# Mutating a minibinder against a Trypanosoma adenylate kinase

The target is a putative adenylate kinase from Trypanosoma.

Target sequence: MADLSDNKFAYLKDKNIPQLMEYILQKLVTDLPENPMHYIGELMEEPVPPRIIVAGPPGSGKGTQCEAIAEKFGVVHISTGDLIREEATADTEEGRELAQLMEEGDLVPDEFISQLVYRRLQKDDAKRFGWLLDGFPRSKQQAMELDTWMCPPHLFILLDVADEEVFKRIEHRRADPVTGNVYHLIFNPPPKSDKELWNRLVQRTDDHRDTVAKRLEVYREEISWLMGHYGGITEVVDGNQGIRAVTADVLKTVESRLLR

Starting binder: GELSEEEERERFREEILRRMKRLKGVVRPHRGSFTPTQVRSLKALFEIFYEFFAEVFGDERIREVFDEIMDLLDAME

Modelled complex:
């Protein structure tokens, strides 16, 4: 028989009470309104800007789901890949150094990625409309850095895809070195009539099985810690389903976790 | 993979603790910036939110952070 504490535990979790409490109290302490109760009333008339993290292994379809979330809820989609590419084109010394690292095939330092994300989160659009982090945090250190930025996430969505399904999705993935387009020989093949395209497709080095297996091992270790860290705000979505079913579940999950 | 009910509760306790510590960090730099009316209002709101968790958990770590927040709100220059 469930007791009163079990019912209250379910209520606190299901109604996002800790997240709502933190939002209200943080706003009061930061803004120092003359009349706190009136100010709380005004806060509650507007949607709380969502702060969402989406995680998933290689091949999970994370990017597609992030675009769907951004389209439906109006949050700013912040992708580490996009931030790196944008910075690499900037007419700054840092941008030129980053572009050189990328040209030479060198890894971008984690601290630099954290700085890019931090600066992006400070922009007015992210603060006003909320945000969706794609590709950050990926490690314990990055999650702990995010904790210091005074913009705690409301929701951590994990796209759960079995290792075997990851390998299936990446095994037939191909890239066109001329256009940069990505194809899947089973699920998104190039037009059969375009024989030149078919003949020039390559499997990227990152998609070779042993490289994917290593990336997946690292991902599994890091995601285990991140799930524990975000445990009270983690929602797991079965990513093994067809893309439309995954999108339906993801959008339903986000809707249920909005602070209204 | 299914978490036991006890493991799920502990993950939730850890999340609440992390949020309370974050709130303490927000309060600390504003210590002394509150009017007496604001102090009373903030204390009342923190007490209400703490009572929701106290009925469910009874975790001493959360109570310690709550008490520290109350001390910070009471601090005057």
């Amino acid at each position: 028989m469930a007791d009163l504490s079990d019912n209250k535990f379910a209520y606190l979790k299901d109604k996002n009470i800790p997240q709502l409490m933190e939002y209200i109290l943080q706003k009061l302490v930061t803004d120092l309104p003359e009349n706190p109760m009136h100010y709380i009333g005004e806060l509650m008339e507007e949607p709380v800007p969502p702060r969402i993290i989406v995680a998933g292994p290689p091949g999970s379809g994370k990017g597609t789901q992030c675009e769907a979330i951004a389209e439906k809820f109006g949050v700013v989609h912040i992708s580490t890949g996009d931030l790196i590419r944008e910075e690499a084109t900037a007419d700054t010394e840092e941008g030129r150094e980053l572009a050189q690292l990328m040209e030479e095939g060198d890894l971008v330092p984690d601290e630099f990625i954290s700085q890019l994300v931090y600066r992006r989160l400070q922009k007015d659009d992210a603060k006003r409309f909320g945000w969706l982090l794609d590709g950050f945090p990926r490690s314990k250190q990055q999650a702990m850095e995010l904790d210091t930025w005074m913009c705690p996430p409301h929701l951590f969505i994990l796209l759960d895809v079995a290792d075997e399904e990851v390998f299936k999705r990446i095994e037939h993935r191909r890239a066109d070195p001329v256009t940069g387009n990505v194809y899947h020989l089973i699920f998104n093949p190039p037009p059969k009539s375009d024989k030149e395209l078919w003949n020039r497709l390559v499997q990227r080095t990152d998609d070779h099985r042993d490289t994917v297996a290593k990336r997946l091992e690292v991902y599994r270790e890091e995601i285990s810690w991140l799930m524990g860290h975000y445990g009270g705000i983690t929602e797991v979505v079965d990513g093994n389903q067809g893309i439309r079913a995954v999108t339906a579940d993801v959008l339903k999950t986000v809707e249920s976790r909005l602070l209204r | 993979g299914e978490l036991s009910e006890e493991e799920e509760r502990e993950r939730f306790r850890e999340e609440i603790l992390r949020r309370m510590k974050r709130l303490k960090g927000v309060v600390r730099p504003h210590r002394g910036s509150f009017t007496p009316t604001q102090v009373r209002s903030l204390k009342a709101l923190f007490e209400i939110f703490y009572e929701f968790f106290a009925e469910v958990f009874g975790d001493e770590r959360i109570r310690e952070v709550f008490d520290e927040i109350m001390d910070l709100l009471d601090a005057m220059e």

Every structure and binding outcome here is computed, and none has been measured.

## Glutamate 15 to lysine, isoleucine 16 to lysine, arginine 19 to glutamine

What is the effect of these first-helix mutations on binding, compared with the template (the best design so far, initially the starting binder)?

Prediction: Negative. In the template, Glu15 rests against target Gly232, Ile16 grazes Pro18, and Arg19 lies across Pro18, Gln19 and Glu22, forming a salt bridge with Glu22. The variant cannot be placed confidently. Losing that charge pair may matter, but the three mutations cannot be separated.

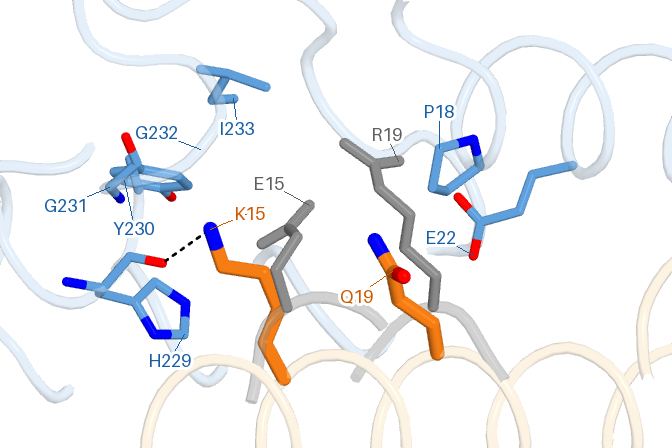
Binder arginine 19 to glutamine and glutamate 15 to lysine near target Pro18, Glu22 and Gly232, with old side chains gray, new ones orange and target residues blue. The close-ups each come from a single predicted structure, whose polar contacts are dashed; the text follows the consensus of the predictions, so the two can differ.

## Leucine 23 to glutamine, serine 41 to alanine

True or false: this variant would outperform the template.

Prediction: False, it would underperform. Leu23, in the first helix, nestles against target Glu22, Leu25 and Gln26, while Ser41, in the second, only brushes Pro36. No reliable pose emerges. A polar amide replacing the well-packed leucine is the likelier cause, though neither mutation is tried alone.

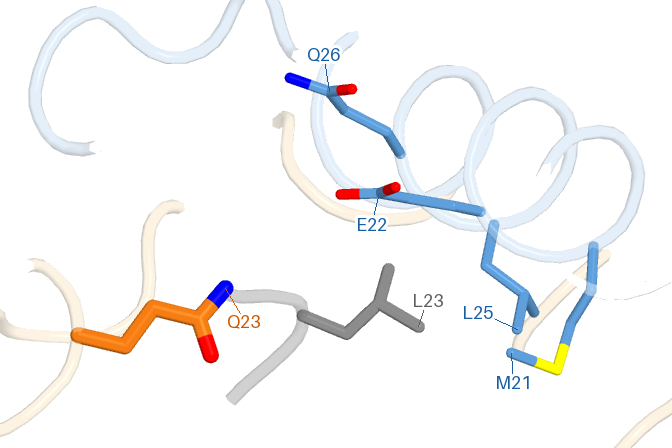
Leucine 23 to glutamine, overlaid on the template's pose beside target Glu22, Leu25 and Gln26.

## Arginine 18 to glutamine, leucine 42 to phenylalanine, phenylalanine 57 to valine

Do these mutations raise, lower or preserve binding?

Prediction: They roughly preserve it. Position 18 gives up its packing and backbone hydrogen bond with target His229. In the second helix, Phe42 reaches target Leu28, Val29 and Leu32, where leucine meets only Leu28, and Val57 keeps the contact with Phe9. Gains and losses may cancel.

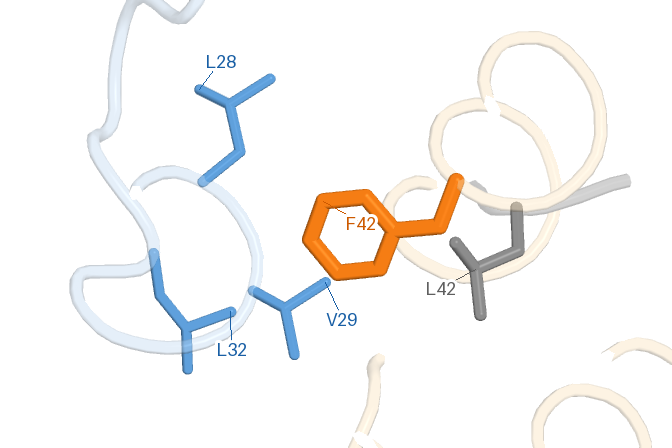
Leucine 42 to phenylalanine beside target Leu28, Val29 and Leu32.

## Arginine 11 to valine

Does this variant bind more tightly than the template?

Prediction: Yes, it binds more tightly. Arg11, in the first helix, touches target Gly231 and hydrogen-bonds to the backbone of Met227. Valine keeps only the Gly231 contact. Elsewhere, binder Phe49 gains target Pro18 and binder Phe34 loses Val29. The contacts do not clearly explain the gain, though a compact side chain may settle more easily against this glycine loop. The variant becomes the template.

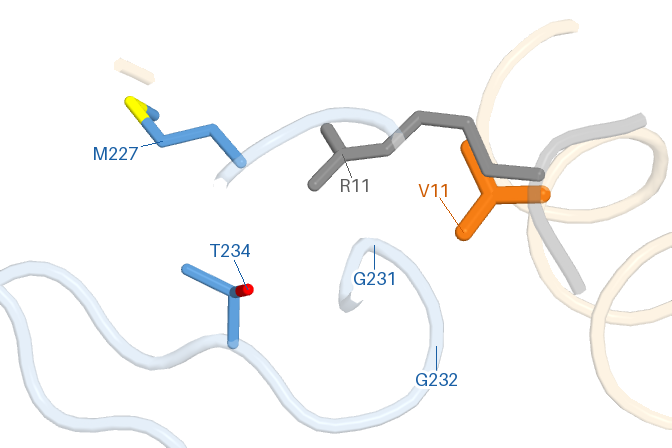
Arginine 11 to valine near target Met227 and Gly231.

## Leucine 42 to threonine

With this mutation, does the binder become less sticky toward the target?

Prediction: Yes, less sticky. Leu42 now sits against target Leu28 and Val29, and with threonine the binder's position becomes uncertain. Since phenylalanine is tolerated here in a combined variant, this nonpolar patch probably needs a sizeable hydrophobic partner, which short, polar threonine cannot supply.

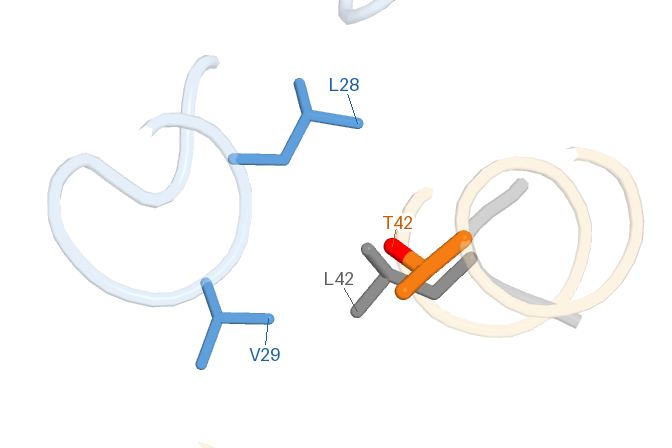
Leucine 42 to threonine beside target Leu28 and Val29.

## Phenylalanine 34 to methionine

How does this mutation change affinity?

Prediction: It probably leaves it unchanged. Position 34 lies in the loop between the binder's helices, and either side chain leans on target Leu32. A flexible hydrophobic chain seems to cover that leucine about as well as a ring. The template keeps phenylalanine.

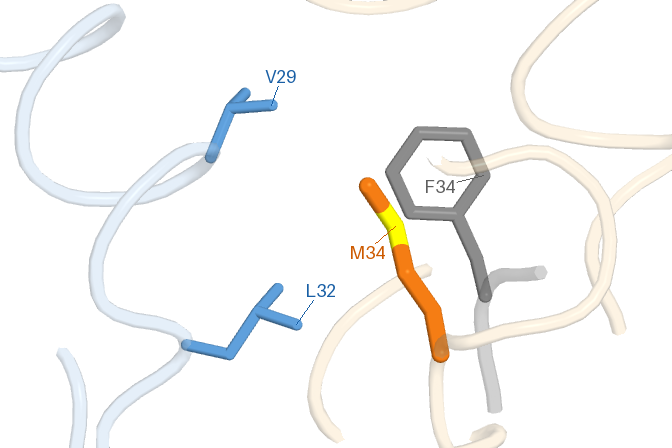
Phenylalanine 34 to methionine near target Val29 and Leu32.

## Glutamate 55 to aspartate

What is this mutation's effect on binding?

Prediction: Neutral. Both acids form a salt bridge from the second helix to target Lys8, whose flexible side chain can presumably accommodate a shorter partner. Binder Leu23 loses target Gln26 without evident cost. Glutamate stays.

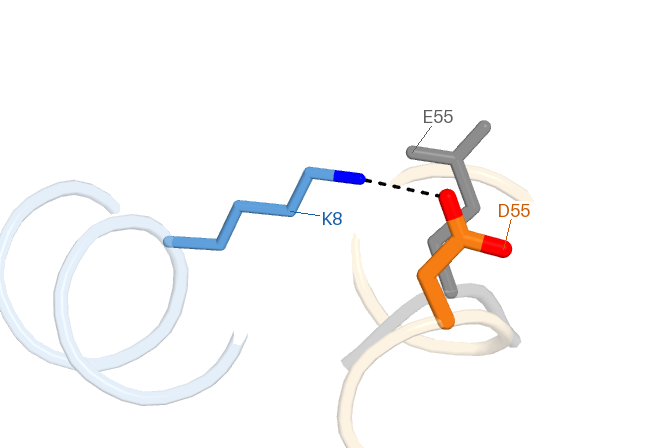
Glutamate 55 to aspartate beside target Lys8.

## Phenylalanine 49 to histidine

True or false: this variant would outperform the template.

Prediction: False, it would underperform. Phe49 extends from the second helix onto target Pro18, Met21 and Leu25, and the histidine variant finds no dependable docking position. Histidine is also aromatic, but its smaller, polar ring probably suits this oily surface poorly.

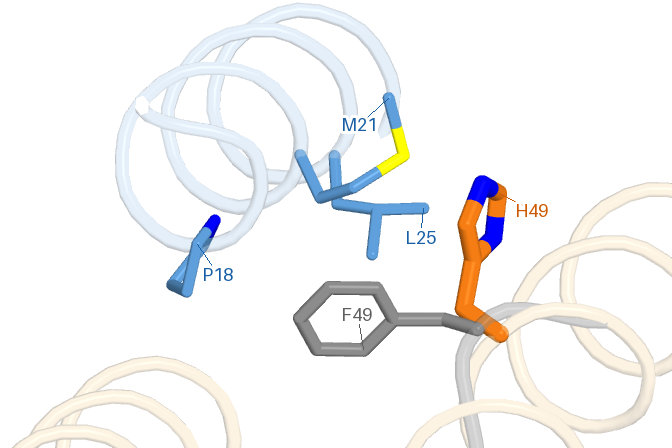
Phenylalanine 49 to histidine among target Pro18, Met21 and Leu25.

## Arginine 19 to tyrosine

Does this mutation raise, lower or preserve binding?

Prediction: It lowers it sharply. Arg19 lies along target Pro18, Gln19 and Glu22 and pairs its charge with Glu22. With tyrosine, the model cannot settle on a complex. Like the earlier glutamine, tyrosine lacks a positive charge, suggesting that the salt bridge matters, and its rigid ring may also fit badly.

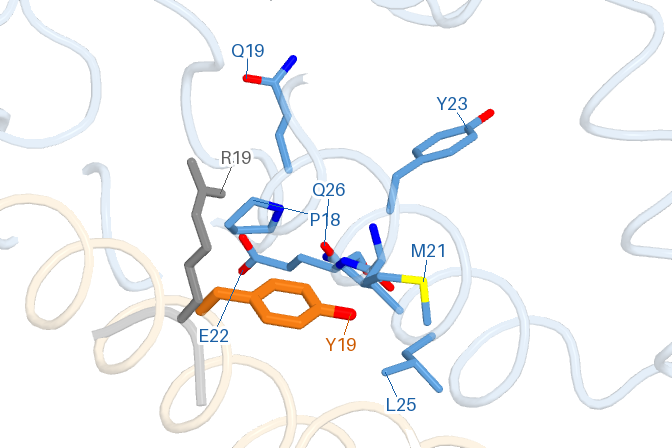
Arginine 19 to tyrosine, overlaid on the template's pose near target Pro18, Gln19 and Glu22.

## Glutamine 38 to histidine

Does this variant bind more tightly than the template?

Prediction: Yes, it binds more tightly. The template's Gln38, early in the second helix, touches only target Leu32. Histidine adds Pro36 and a hydrogen bond to the backbone of Pro33, a bond glutamine makes in the starting design. Its ring may help by packing and bonding at once. Nearby, binder Phe34 regains Val29 and Thr37 meets Pro36, while some first-helix contacts with target Gln26 and Val29 lapse. His38 is carried forward.

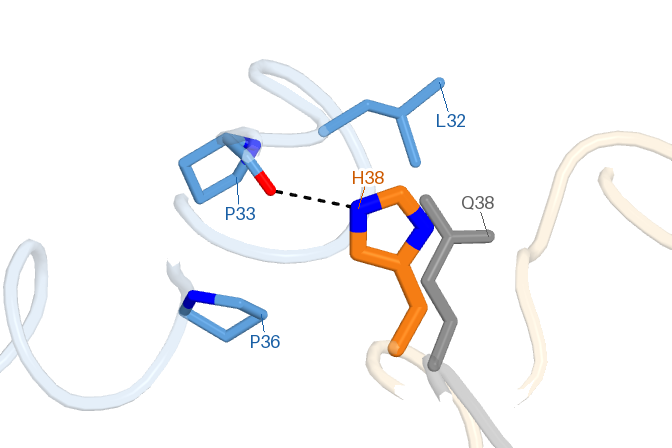
Glutamine 38 to histidine beside target Leu32, Pro33 and Pro36.

## Glutamate 15 to aspartate, threonine 37 to glutamate, phenylalanine 49 to tryptophan

With these mutations, does the binder become less sticky?

Prediction: No, it becomes stickier. Asp15 stays against target Gly232, and Glu37 against Pro36. Position 49 shifts from target Ile17 and Met21 to Met21 and Leu25. Tryptophan's broad ring may cover that hydrophobic surface better, but no single mutation can take the credit. All three enter the template.

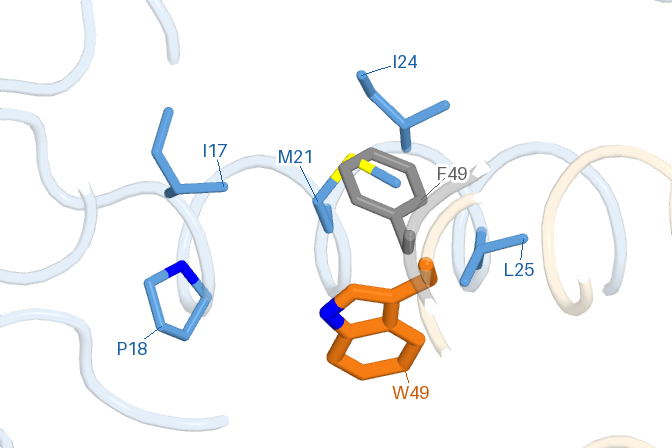
Phenylalanine 49 to tryptophan near target Ile17, Met21 and Leu25.

## Histidine 38 to asparagine, phenylalanine 53 to tyrosine

How do these mutations change affinity?

Prediction: They probably lower it. Asn38 keeps the hydrogen bond to the backbone of target Pro33 but loses the packing against Leu32. Tyr53, further along the second helix, retains target Leu12 and adds Pro18, while binder Ile16 loses Pro18. Either the missing ring or a hydroxyl in nonpolar surroundings could be responsible.

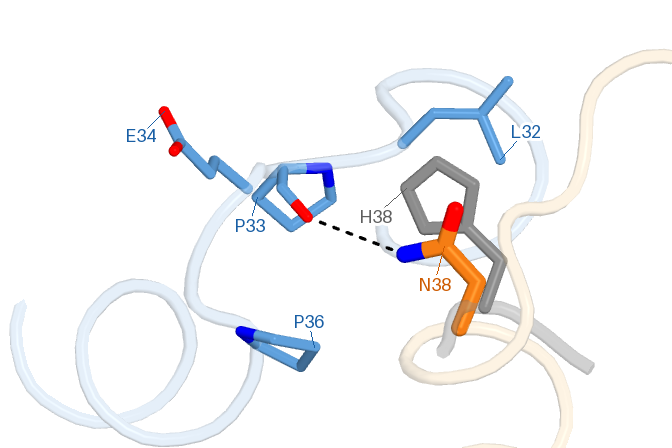
Histidine 38 to asparagine near target Leu32 and Pro33.

## Serine 33 to glutamate, serine 41 to valine

What is the effect of this pair on binding?

Prediction: Positive. In the binder's loop, Ser33 scarcely reaches target Leu32, whereas Glu33 lies against it. Val41 keeps serine's contact with target Pro36 and adds Met37. Both mutations bring more carbon to nonpolar surfaces, which may explain their joint gain even as binder Val56 loses target Leu12. Both are carried forward.

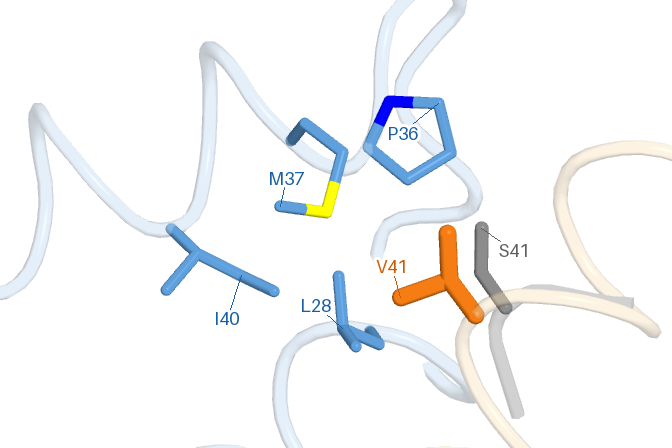
Serine 41 to valine beside target Pro36 and Met37.

## Isoleucine 16 to aspartate

True or false: this variant would outperform the template.

Prediction: False, it would underperform badly. Ile16 packs against target Pro18, while aspartate makes no lasting contact. Binder Arg19, Val56 and Phe57 also lose contacts, with target Gln19, Ser5 and Leu12 respectively. A charge probably disrupts this hydrophobic spot, consistent with the earlier variant carrying lysine here.

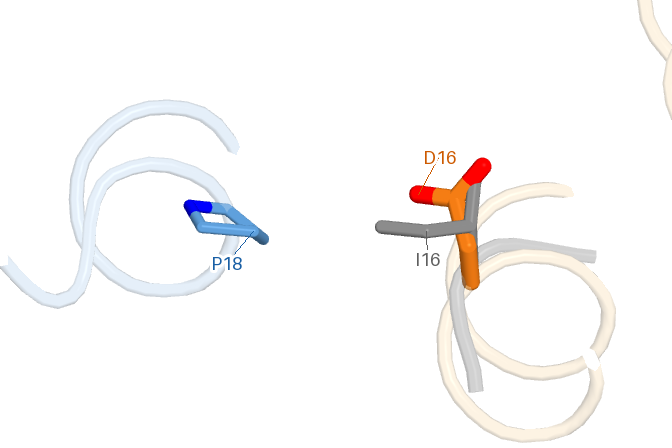
Isoleucine 16 to aspartate near target Pro18.

## Lysine 21 to glutamate, glutamate 55 to serine

Do these mutations raise, lower or preserve binding?

Prediction: They roughly preserve it. Position 21, in the first helix, has no stable contact with the target in either form. Ser55 still touches target Lys8, with a hydrogen bond replacing the salt bridge, so that charge pair appears dispensable. Neither mutation is kept.

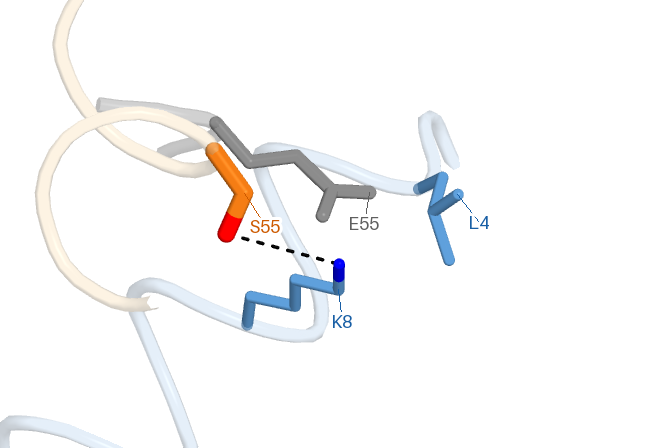
Glutamate 55 to serine near target Leu4 and Lys8.

## Aspartate 15 to threonine, phenylalanine 34 to valine, histidine 38 to tyrosine

Does this variant bind more tightly than the template?

Prediction: No, binding is much weaker. In the template, Asp15 touches target Gly232, Phe34 covers Val29 and Leu32, and His38 packs against Leu32 and Pro36 while bonding to Pro33. The variant yields no trustworthy pose. Valine may be too short and tyrosine too bulky for this loop, but threonine could also contribute.

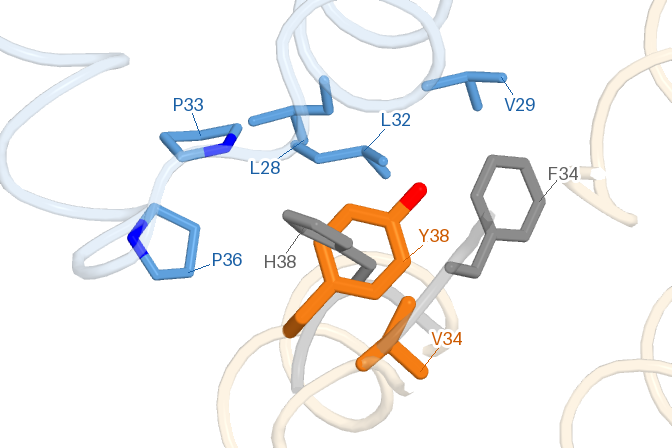
Histidine 38 to tyrosine and phenylalanine 34 to valine near target Val29, Leu32, Pro33 and Pro36.

## Arginine 9 to lysine, valine 26 to leucine

With these first-helix mutations, does the binder become less sticky?

Prediction: No, about equally sticky. Lys9 retains the salt bridge with target Asp6 and the packing on Phe9, but drops arginine's hydrogen bonds to Ser5. Leu26 keeps target Val29 and Met150 and adds Gln26. These conservative changes may be individually harmless or may offset each other. The template stands.

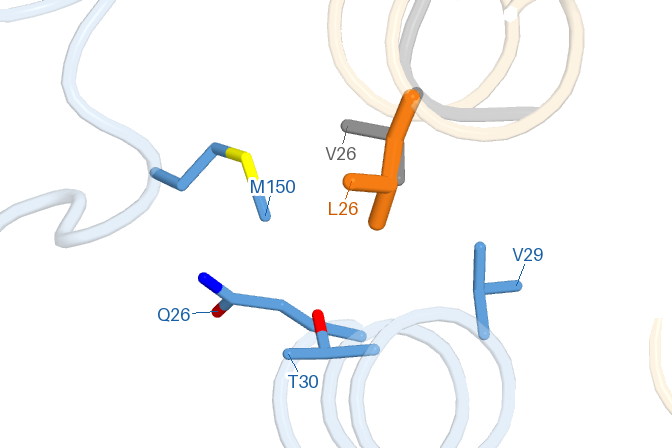
Valine 26 to leucine among target Gln26, Val29 and Met150.

## Glutamate 8 to glutamine, arginine 9 to lysine, glutamate 37 to threonine

How do these mutations change affinity?

Prediction: They probably lower it. Gln8, in the first helix, trades a salt bridge and packing with target Lys13 for a hydrogen bond. Lys9 again loses the bonds to Ser5, and Thr37 still touches Pro36. Since Lys9 is tolerated alongside Leu26, the lost charge pair is a plausible cause, though it is not isolated.

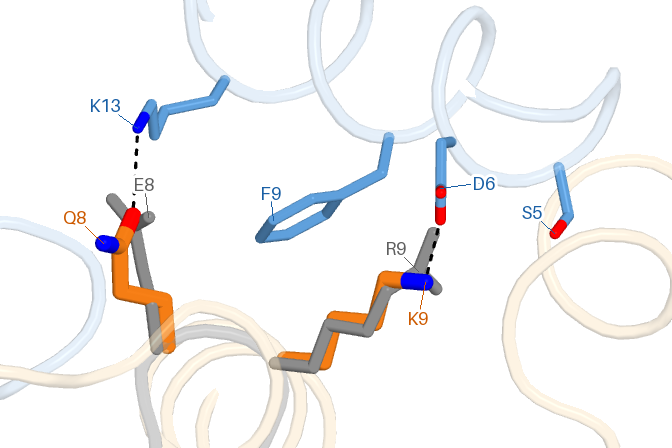
Arginine 9 to lysine and glutamate 8 to glutamine near target Ser5, Asp6, Phe9 and Lys13.

## The overall best design

The best design carries Val11, Asp15, Glu33, Glu37, His38, Val41 and Trp49. It is predicted to bind far better than the starting binder, with a confidently modelled interface.

Final binder: GELSEEEEREVFREDILRRMKRLKGVVRPHRGEFTPEHVRVLKALFEIWYEFFAEVFGDERIREVFDEIMDLLDAME

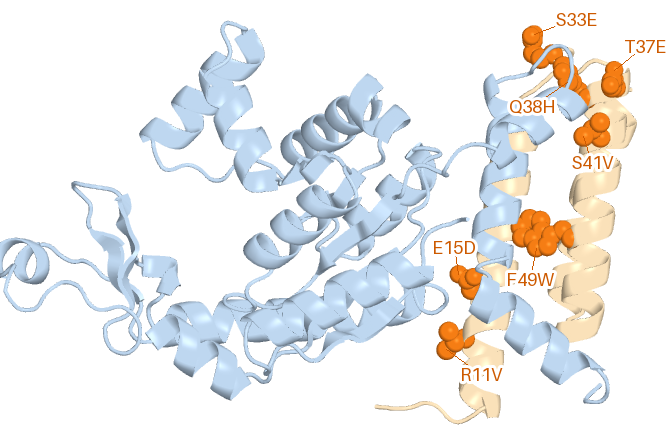
The whole final complex, with the target pale blue, the binder pale orange and side chains that differ from the start as orange spheres.

## What this target wants from a binder

The predictions favor hydrophobic coverage of the target's surface from Phe9 to Met37. Binder Phe12, Phe53 and Phe57 gather around target Phe9 and Leu12, Ile16 meets Pro18, and Leu23 and Phe46 meet Leu25. Position 42 suits a sizeable nonpolar side chain against Leu28 and Val29, and position 49 a large hydrophobic ring against Met21 and Leu25.

Around the target's Leu32 loop, they favor phenylalanine or methionine at binder position 34, histidine at 38, and Glu33 together with Val41. Against target Gly231, valine at 11 does better than arginine.

Among the charge pairs, binder Arg19 with target Glu22 has the strongest support. Binder Glu8 with target Lys13 may also help, while position 55 accepts a shorter acid or serine.

The predictions argue against a charge at 16, small or polar replacements at 42 and 49, and the loss of arginine at 19. Evidence from combined mutations also cautions against a polar residue at 23 and against asparagine or tyrosine at 38.